# Side-chain preferences of a nanobody against a Pontixanthobacter monooxygenase

The target was the antibiotic biosynthesis monooxygenase from Pontixanthobacter.

Target sequence: MITVIGKIKLPVDQVEKAREALVKAVAATRAEEGCIEYNFAEDVTEPGVLRISEVWDSKERLAPHFKSAHMVEFMTVAATLDVTERKVTMYEVSGSTPL

Starting nanobody sequence: QVQLQESGGGLVQAGGSLRLSCAVSGSVSSIEYEGWYRQAPGKQREFVASIILGVNKAYRDSVKGRFTISRDNAKNTVYLQMNSLKPEDTAVYYCNALLNPWSLLYGGDEYWGQGTQVTVSS

Co-folded model of the target and the binder:
């Protein structure tokens, strides 16, 4: 099991374009085999910051995600955004316990 | 390893055209993103155009309809055809390559050329 946690920052005037593209990409990604969670959230205290949280069964399940039609389409939009302050980390998780 | 070399820059009058070339060498089969960026004096580098997996193209809004990105797979060369040039297009143009398109969001290995100057006079 792997978890991806991070953030990206955009100019505030580009957030709407990112949101519109992400709604489609998130919906399609959540339907992929091995996707447990896939979320982008706007940070309520930092305008322009999007928080990223993902959970996947394995690296092998995550790898084909980046070549999917919906992610390639999203990346054409992402290329037009002035993304800054990228900090994204993948964690290999040995276990989990519901609280 | 990947190496990028731009060419085709120069001085042109407003309304003119130029074609930039980016020769890609090294481990070229591993590249899934190629792009053109530009930097004017005193400004940050900005996106111009991209091609993903050799087919999916994207453009900065201010260049749509004037600029075209293309790829010659036999020559491992990326082109930027620039038509209807304006003085605000004046910049150093850089070729960029990524092994994986997700590096646009997550970061990762990226390769840059040395740049080619484009100057558009009015």
């Amino acid at each position: 099991m792997i978890t991806v946690i991070g953030k990206i920052k955009l100019p505030v005037d580009q957030v709407e374009k990112a949101r519109e593209a992400l709604v489609k990409a998130v919906a399609a990604t959540r339907a992929e085999e091995g996707c447990i969670e896939y979320n982008f959230a706007e940070d309520v205290t930092e305008p322009g910051v999007l928080r990223i949280s993902e959970v996947w069964d394995s690296k092998e399940r995550l790898a084909p995600h980046f070549k999917s039609a919906h992610m390639v389409e999203f990346m054409t939009v992402a290329a037009t955004l002035d993304v800054t302050e990228r900090k994204v980390t993948m964690y290999e998780v040995s276990g989990s316990t519901p609280l | 390893q990947v190496q990028l070399q731009e060419s085709g820059g120069g001085l042109v009058q407003a309304g003119g055209s130029l074609r930039l070339s980016c020769a890609v060498s090294g481990s070229v089969s591993s590249i899934e993103y190629e792009g053109w960026y530009r930097q004017a004096p005193g400004k940050q580098r900005e996106f111009v155009a991209s091609i993903i997996l050799g087919v999916n193209k994207a453009y900065r809004d201010s260049v749509k309809g004037r600029f075209t990105i293309s790829r010659d797979n036999a020559k491992n060369t990326v082109y930027l055809q620039m038509n209807s040039l304006k003085p605000e297009d004046t910049a150093v143009y850089y070729c960029n390559a990524l092994l994986n398109p997700w590096s646009l969001l997550y970061g990762g290995d990226e390769y840059w050329g040395q740049g080619t100057q484009v100057t558009v006079s009015s």

All structures, and all judgments of whether an edit strengthened, weakened or preserved binding, were computed rather than measured.

## CDR2 beside target T76

The first variant changed A to R at position 58 of the binder. Against the reference (the best design so far, initially the starting nanobody), predicted binding gave a large advantage to the reference. Binder A58 had rested against T76 on a target helix, whereas the variant could not be placed reliably. A long, charged side chain may have been hard to accommodate there.

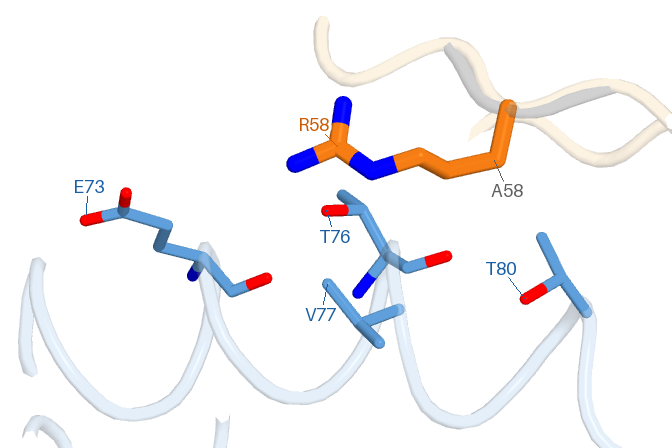
A to R at position 58, overlaid on the earlier pose, with the old side chain gray, the new one orange and target E73, T76, V77 and T80 blue. These views use one predicted model apiece and draw its polar contacts as dashes; the text counts only contacts that most of the models share.

In a word, the prediction for A to Y at position 58 was worse. Again, no dependable binding geometry emerged. Since two chemically different large residues had both lost to alanine, limited space beside target T76 was a plausible cause, and A58 stayed.

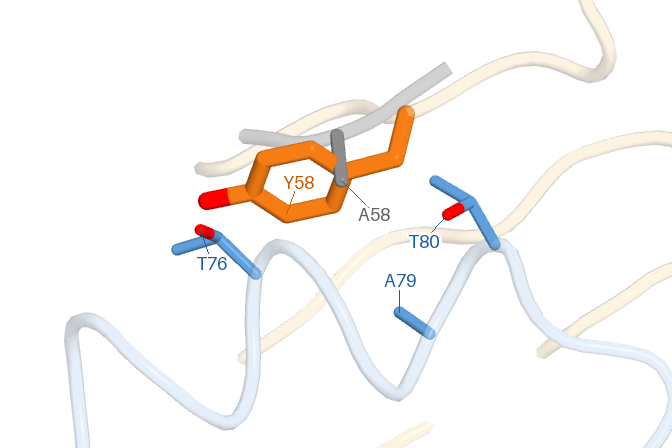
A to Y at position 58, with target T76, A79 and T80.

## CDR3 and CDR1 around target M75 and A79

Incorporating L to I at position 105, in CDR3, was predicted to boost affinity, and this variant became the reference. Leucine had touched target F74 and M75. Isoleucine kept both and also reached helical A78 and the strand residues I8 and F40. As the two side chains are equal in size, branching closer to the backbone probably fitted this hydrophobic pocket better.

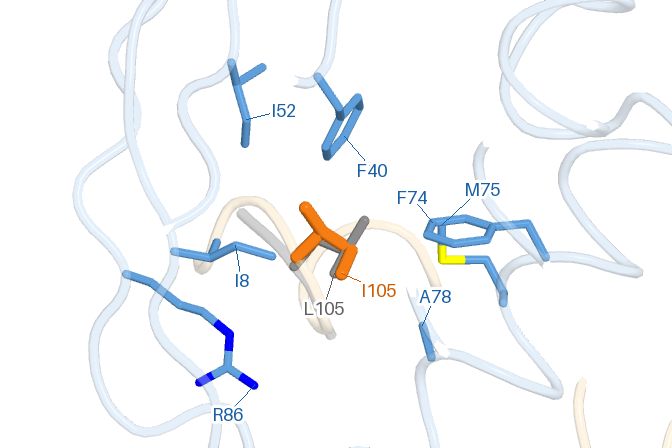
L to I at position 105, with target I8, F40, I52, F74, M75, A78 and R86.

For L to M at position 104 versus the reference, the advantage in modelled binding went to the reference. Both residues lay against target M75 and A79 and made a backbone hydrogen bond to R86, so the contacts did not explain the loss.

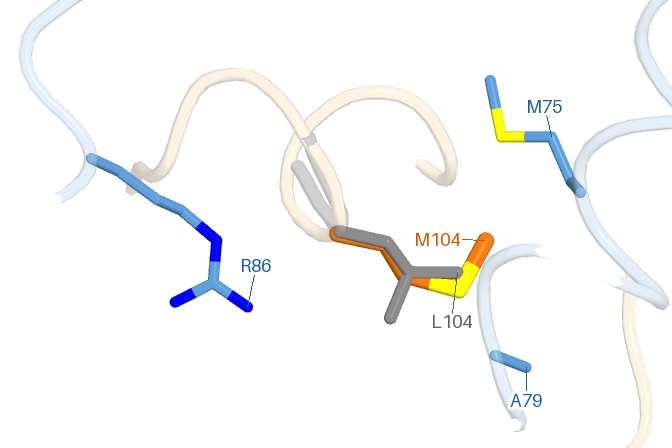
L to M at position 104, with target M75, A79 and R86.

The one-word computed verdict on Y to W at position 33, in CDR1, was worse. Tyrosine had sat against target A79, which tryptophan only grazed. The larger ring apparently could not settle as closely on that small side chain.

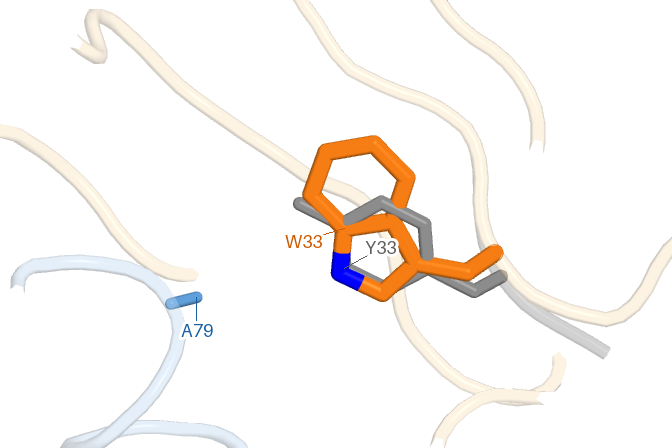
Y to W at position 33, with target A79.

## The cleft between the target's strands and helices

Introducing Y to R at position 106, in CDR3, was expected to reduce affinity. Arginine kept the contact with target V88 but lost tyrosine's hydrogen bond to E54 and its packing against F66. Elsewhere, binder W102 gained target M71 and M75, while binder I105 lost A78. No salt bridge to E54 appeared, suggesting that a ring bearing a hydroxyl suited this site better than a positive charge.

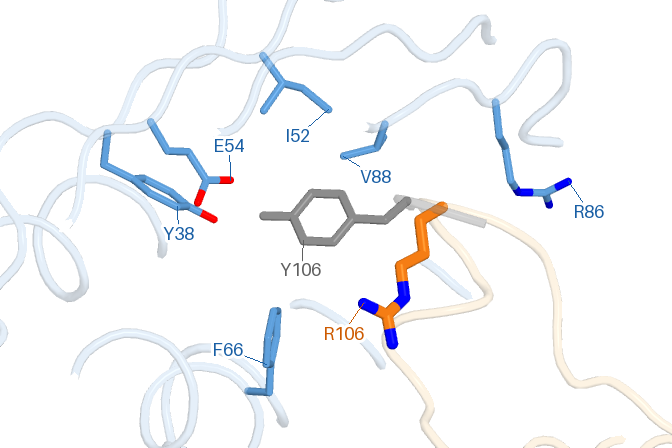
Y to R at position 106, with target Y38, I52, E54, F66, R86 and V88.

When I to Y at position 105 was compared with the reference, predicted binding favored the reference. Tyrosine retained target M75 and A78, reached V83 and hydrogen-bonded to the A78 backbone, but gave up I8, F40 and F74. It seemed too large or polar for the pocket. New salt bridges from binder R60 and D61 to target D82 and K17, respectively, did not compensate.

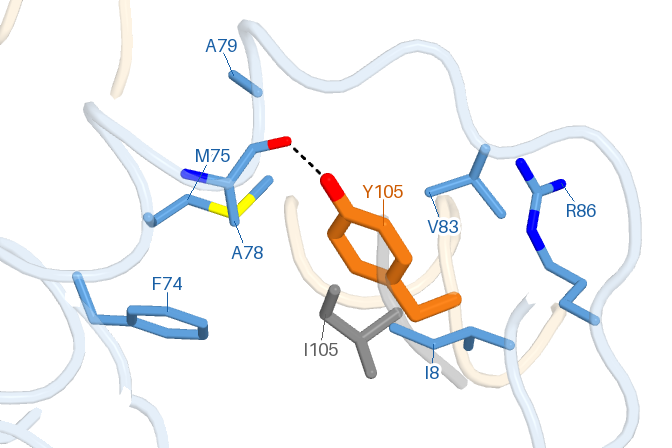
I to Y at position 105, with target I8, F74, M75, A78, A79, V83 and R86.

Put briefly, the prediction for I to A at position 105 was far worse. The variant had no reliable placement on the target. A methyl group was presumably too short to bridge the strands and helix as isoleucine had.

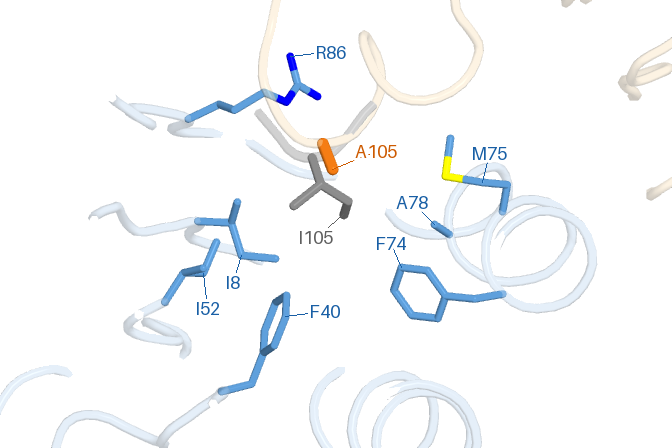
I to A at position 105, with target I8, F40, I52, F74, M75, A78 and R86.

Combining S to K at position 50, in CDR2, with I to G at position 105 was predicted to reduce affinity sharply. Serine had only brushed target A79, while isoleucine had occupied the pocket, and the new complex was too uncertain to interpret. Given the alanine result, emptying the pocket might have been enough, although lysine's effect was not isolated.

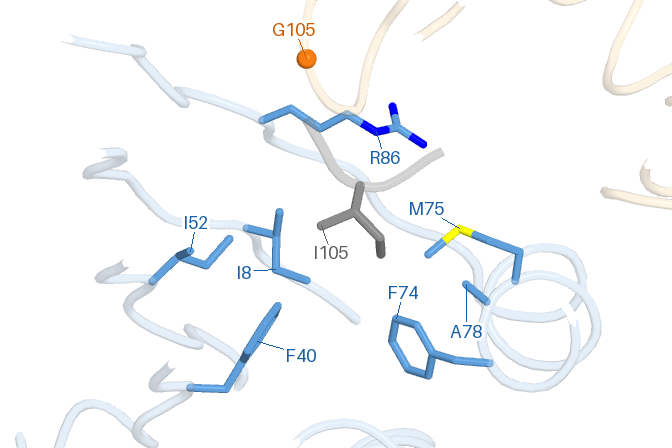
I to G at position 105, overlaid on the earlier pose, with target I8, F40, I52, F74, M75, A78 and R86.

## The helical face from target F66 to A79

Pairing L to H at position 99 with W to Y at position 102, both in CDR3, gave the variant the advantage in predicted binding, and it became the reference. Neither residue at 99 made a lasting target contact. Binder Y102 kept tryptophan's contact with target F66 and added M71 and M75. The smaller ring may have nestled better among these hydrophobic residues, but an indirect contribution from H99 could not be excluded.

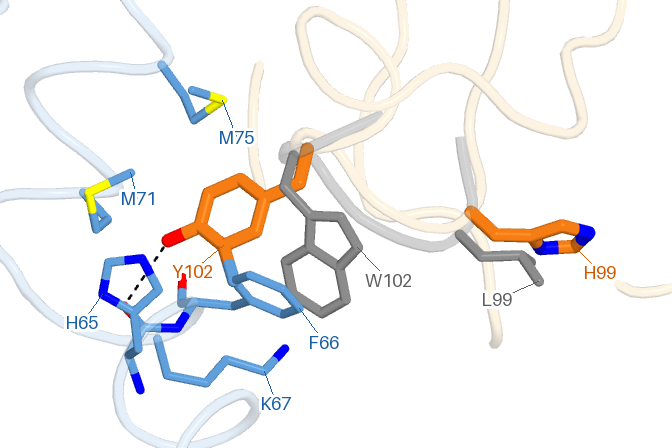
W to Y at position 102 and L to H at position 99, with target H65, F66, K67, M71 and M75.

In short, I to K at position 52, in CDR2, was computed to be far worse. Packing against target M75 gave way to a hydrogen bond with the V72 backbone. Binder Y33, A58 and P101 lost their contacts with target A79, T76 and M75, respectively, although binder F47 and R60 engaged target D82 and binder L104 gained M75. Placing a charge on this largely nonpolar surface may have shifted the nanobody.

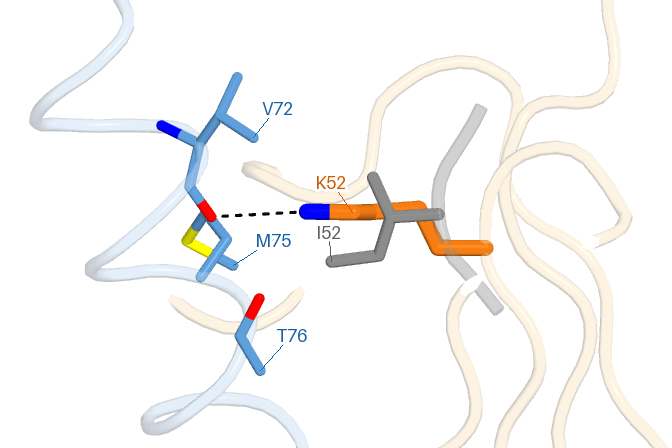
I to K at binder position 52, with target V72, M75 and T76.

Incorporating Y to F at position 102 and L to Y at position 104 was predicted to lower affinity greatly. F102 kept the same partners. Y104 retained target A79 and R86, adding V83 and a hydrogen bond to the L81 backbone. However, binder I105 lost target F40 and F74, and binder Y33 lost A79. Extra bulk at 104 might have lifted its neighbor partly out of the pocket, though neither edit was tested alone.

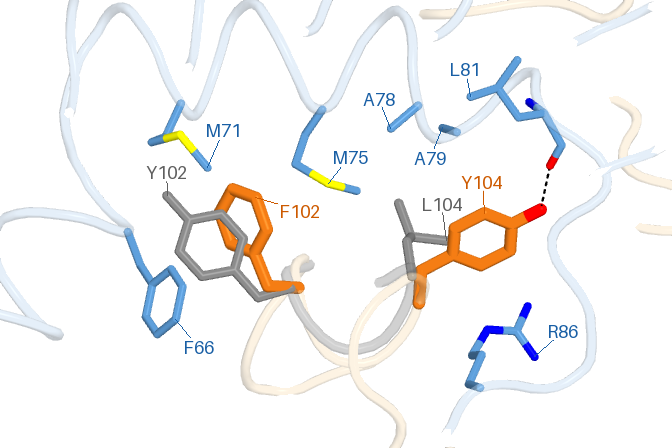
Y to F at position 102 and L to Y at position 104, with target F66, M71, M75, A78, A79, L81 and R86.

## CDR3 around target F66

For N to W at position 100 with I to Y at position 105, the reference held a large advantage in modelled binding. Binder N100 had scarcely met target F66, and the variant yielded no trustworthy pose. Tyrosine at 105 had already been unfavorable in an earlier background, so tryptophan's share of the loss remained uncertain.

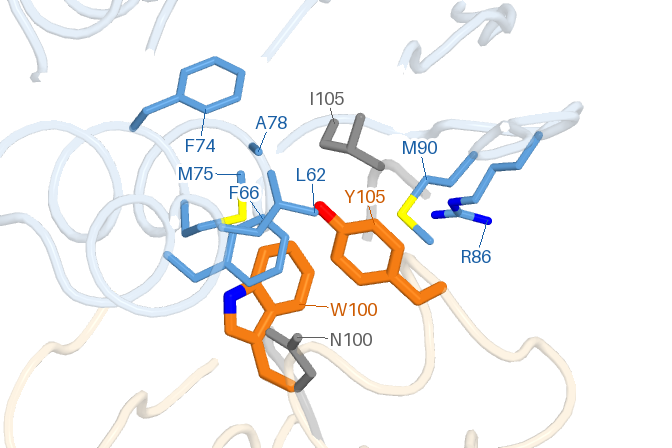
I to Y at position 105 and N to W at position 100, overlaid on the earlier pose, with target L62, F66, F74, M75, A78, R86 and M90.

The computed verdict on Y to P at position 106 was far worse. Tyrosine had contacted target V4, F66 and V88 and hydrogen-bonded to E54, whereas the proline variant could not be positioned with confidence. Proline lacks the aromatic ring and hydroxyl, and may also have distorted the loop.

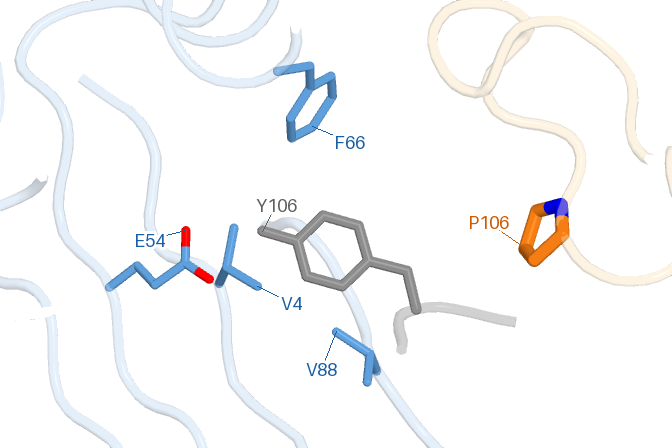
Y to P at position 106, overlaid on the earlier pose, with target V4, E54, F66 and V88.

Introducing P to Y at position 101 was predicted to raise affinity, and the edit was carried into the reference. Proline had touched only target M75. Tyrosine kept that contact, added V72 and hydrogen-bonded to the F66 backbone. Meanwhile, binder L104 gained contact with M75 and binder Y102 lost it. The benefit plausibly came from covering more hydrophobic surface while anchoring to the target's main chain.

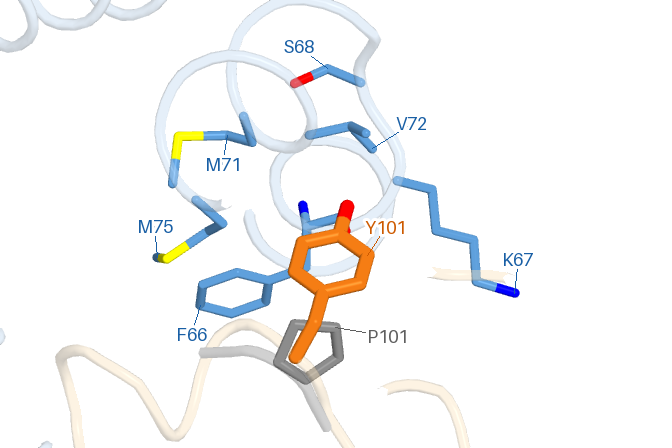
P to Y at position 101, with target F66, K67, S68, M71, V72 and M75.

With Y to T at position 102 and Y to D at position 106, the advantage in predicted binding lay heavily with the reference. T102 still touched target F66, by then Y102's only partner. D106 kept target V88 but lost F66 and the hydrogen bonds to Y38 and E54, while binder I105 lost F40 and F74. Repulsion between aspartate and target E54 may have contributed, but the two edits were not separated.

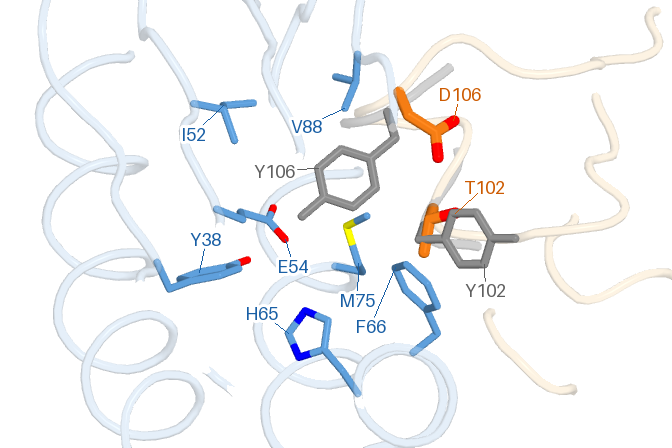
Y to D at position 106 and Y to T at position 102, with target Y38, I52, E54, H65, F66, M75 and V88.

## The interface as a whole

The best design combined L to H at position 99, P to Y at position 101, W to Y at position 102 and L to I at position 105. Its predicted binding was far better than that of the starting nanobody, and its interface was modelled with confidence.

Final sequence: QVQLQESGGGLVQAGGSLRLSCAVSGSVSSIEYEGWYRQAPGKQREFVASIILGVNKAYRDSVKGRFTISRDNAKNTVYLQMNSLKPEDTAVYYCNALHNYYSLIYGGDEYWGQGTQVTVSS

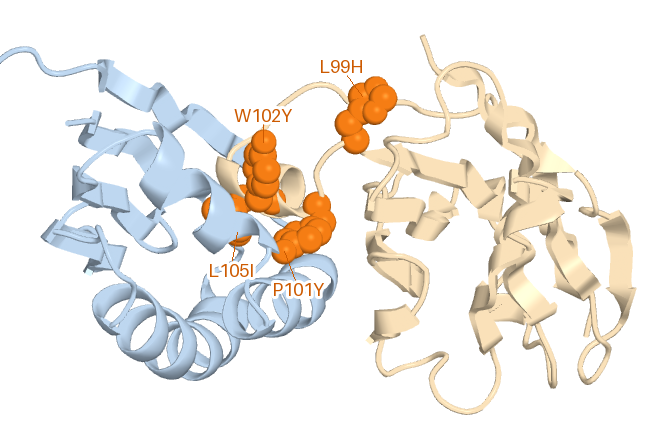
The final complex, with the target pale blue, the binder pale orange and side chains that differ from the start as orange spheres.

The predictions favored an interface carried chiefly by CDR3. At position 105, isoleucine reached the hydrophobic pocket formed by target I8, F40, F74, M75 and A78, and outperformed leucine, alanine and tyrosine. Tyrosine was preferred at 101 and 106, where it combined packing with hydrogen bonds, to the target F66 backbone from 101 and to Y38 and E54 from 106. Leucine remained the choice at 104, while tyrosine at 102 was supported only together with H99.

Along the target helix, the models favored retaining binder Y33, a hydrophobic I52 and a small A58. Binder F47 and N56 also made contact there but were never varied. The changes to avoid were added bulk at 33 or 58, charge at 52 or 106, and proline at 106. Variants that gained polar contacts while giving up pocket or helix packing at several points were predicted to bind more weakly.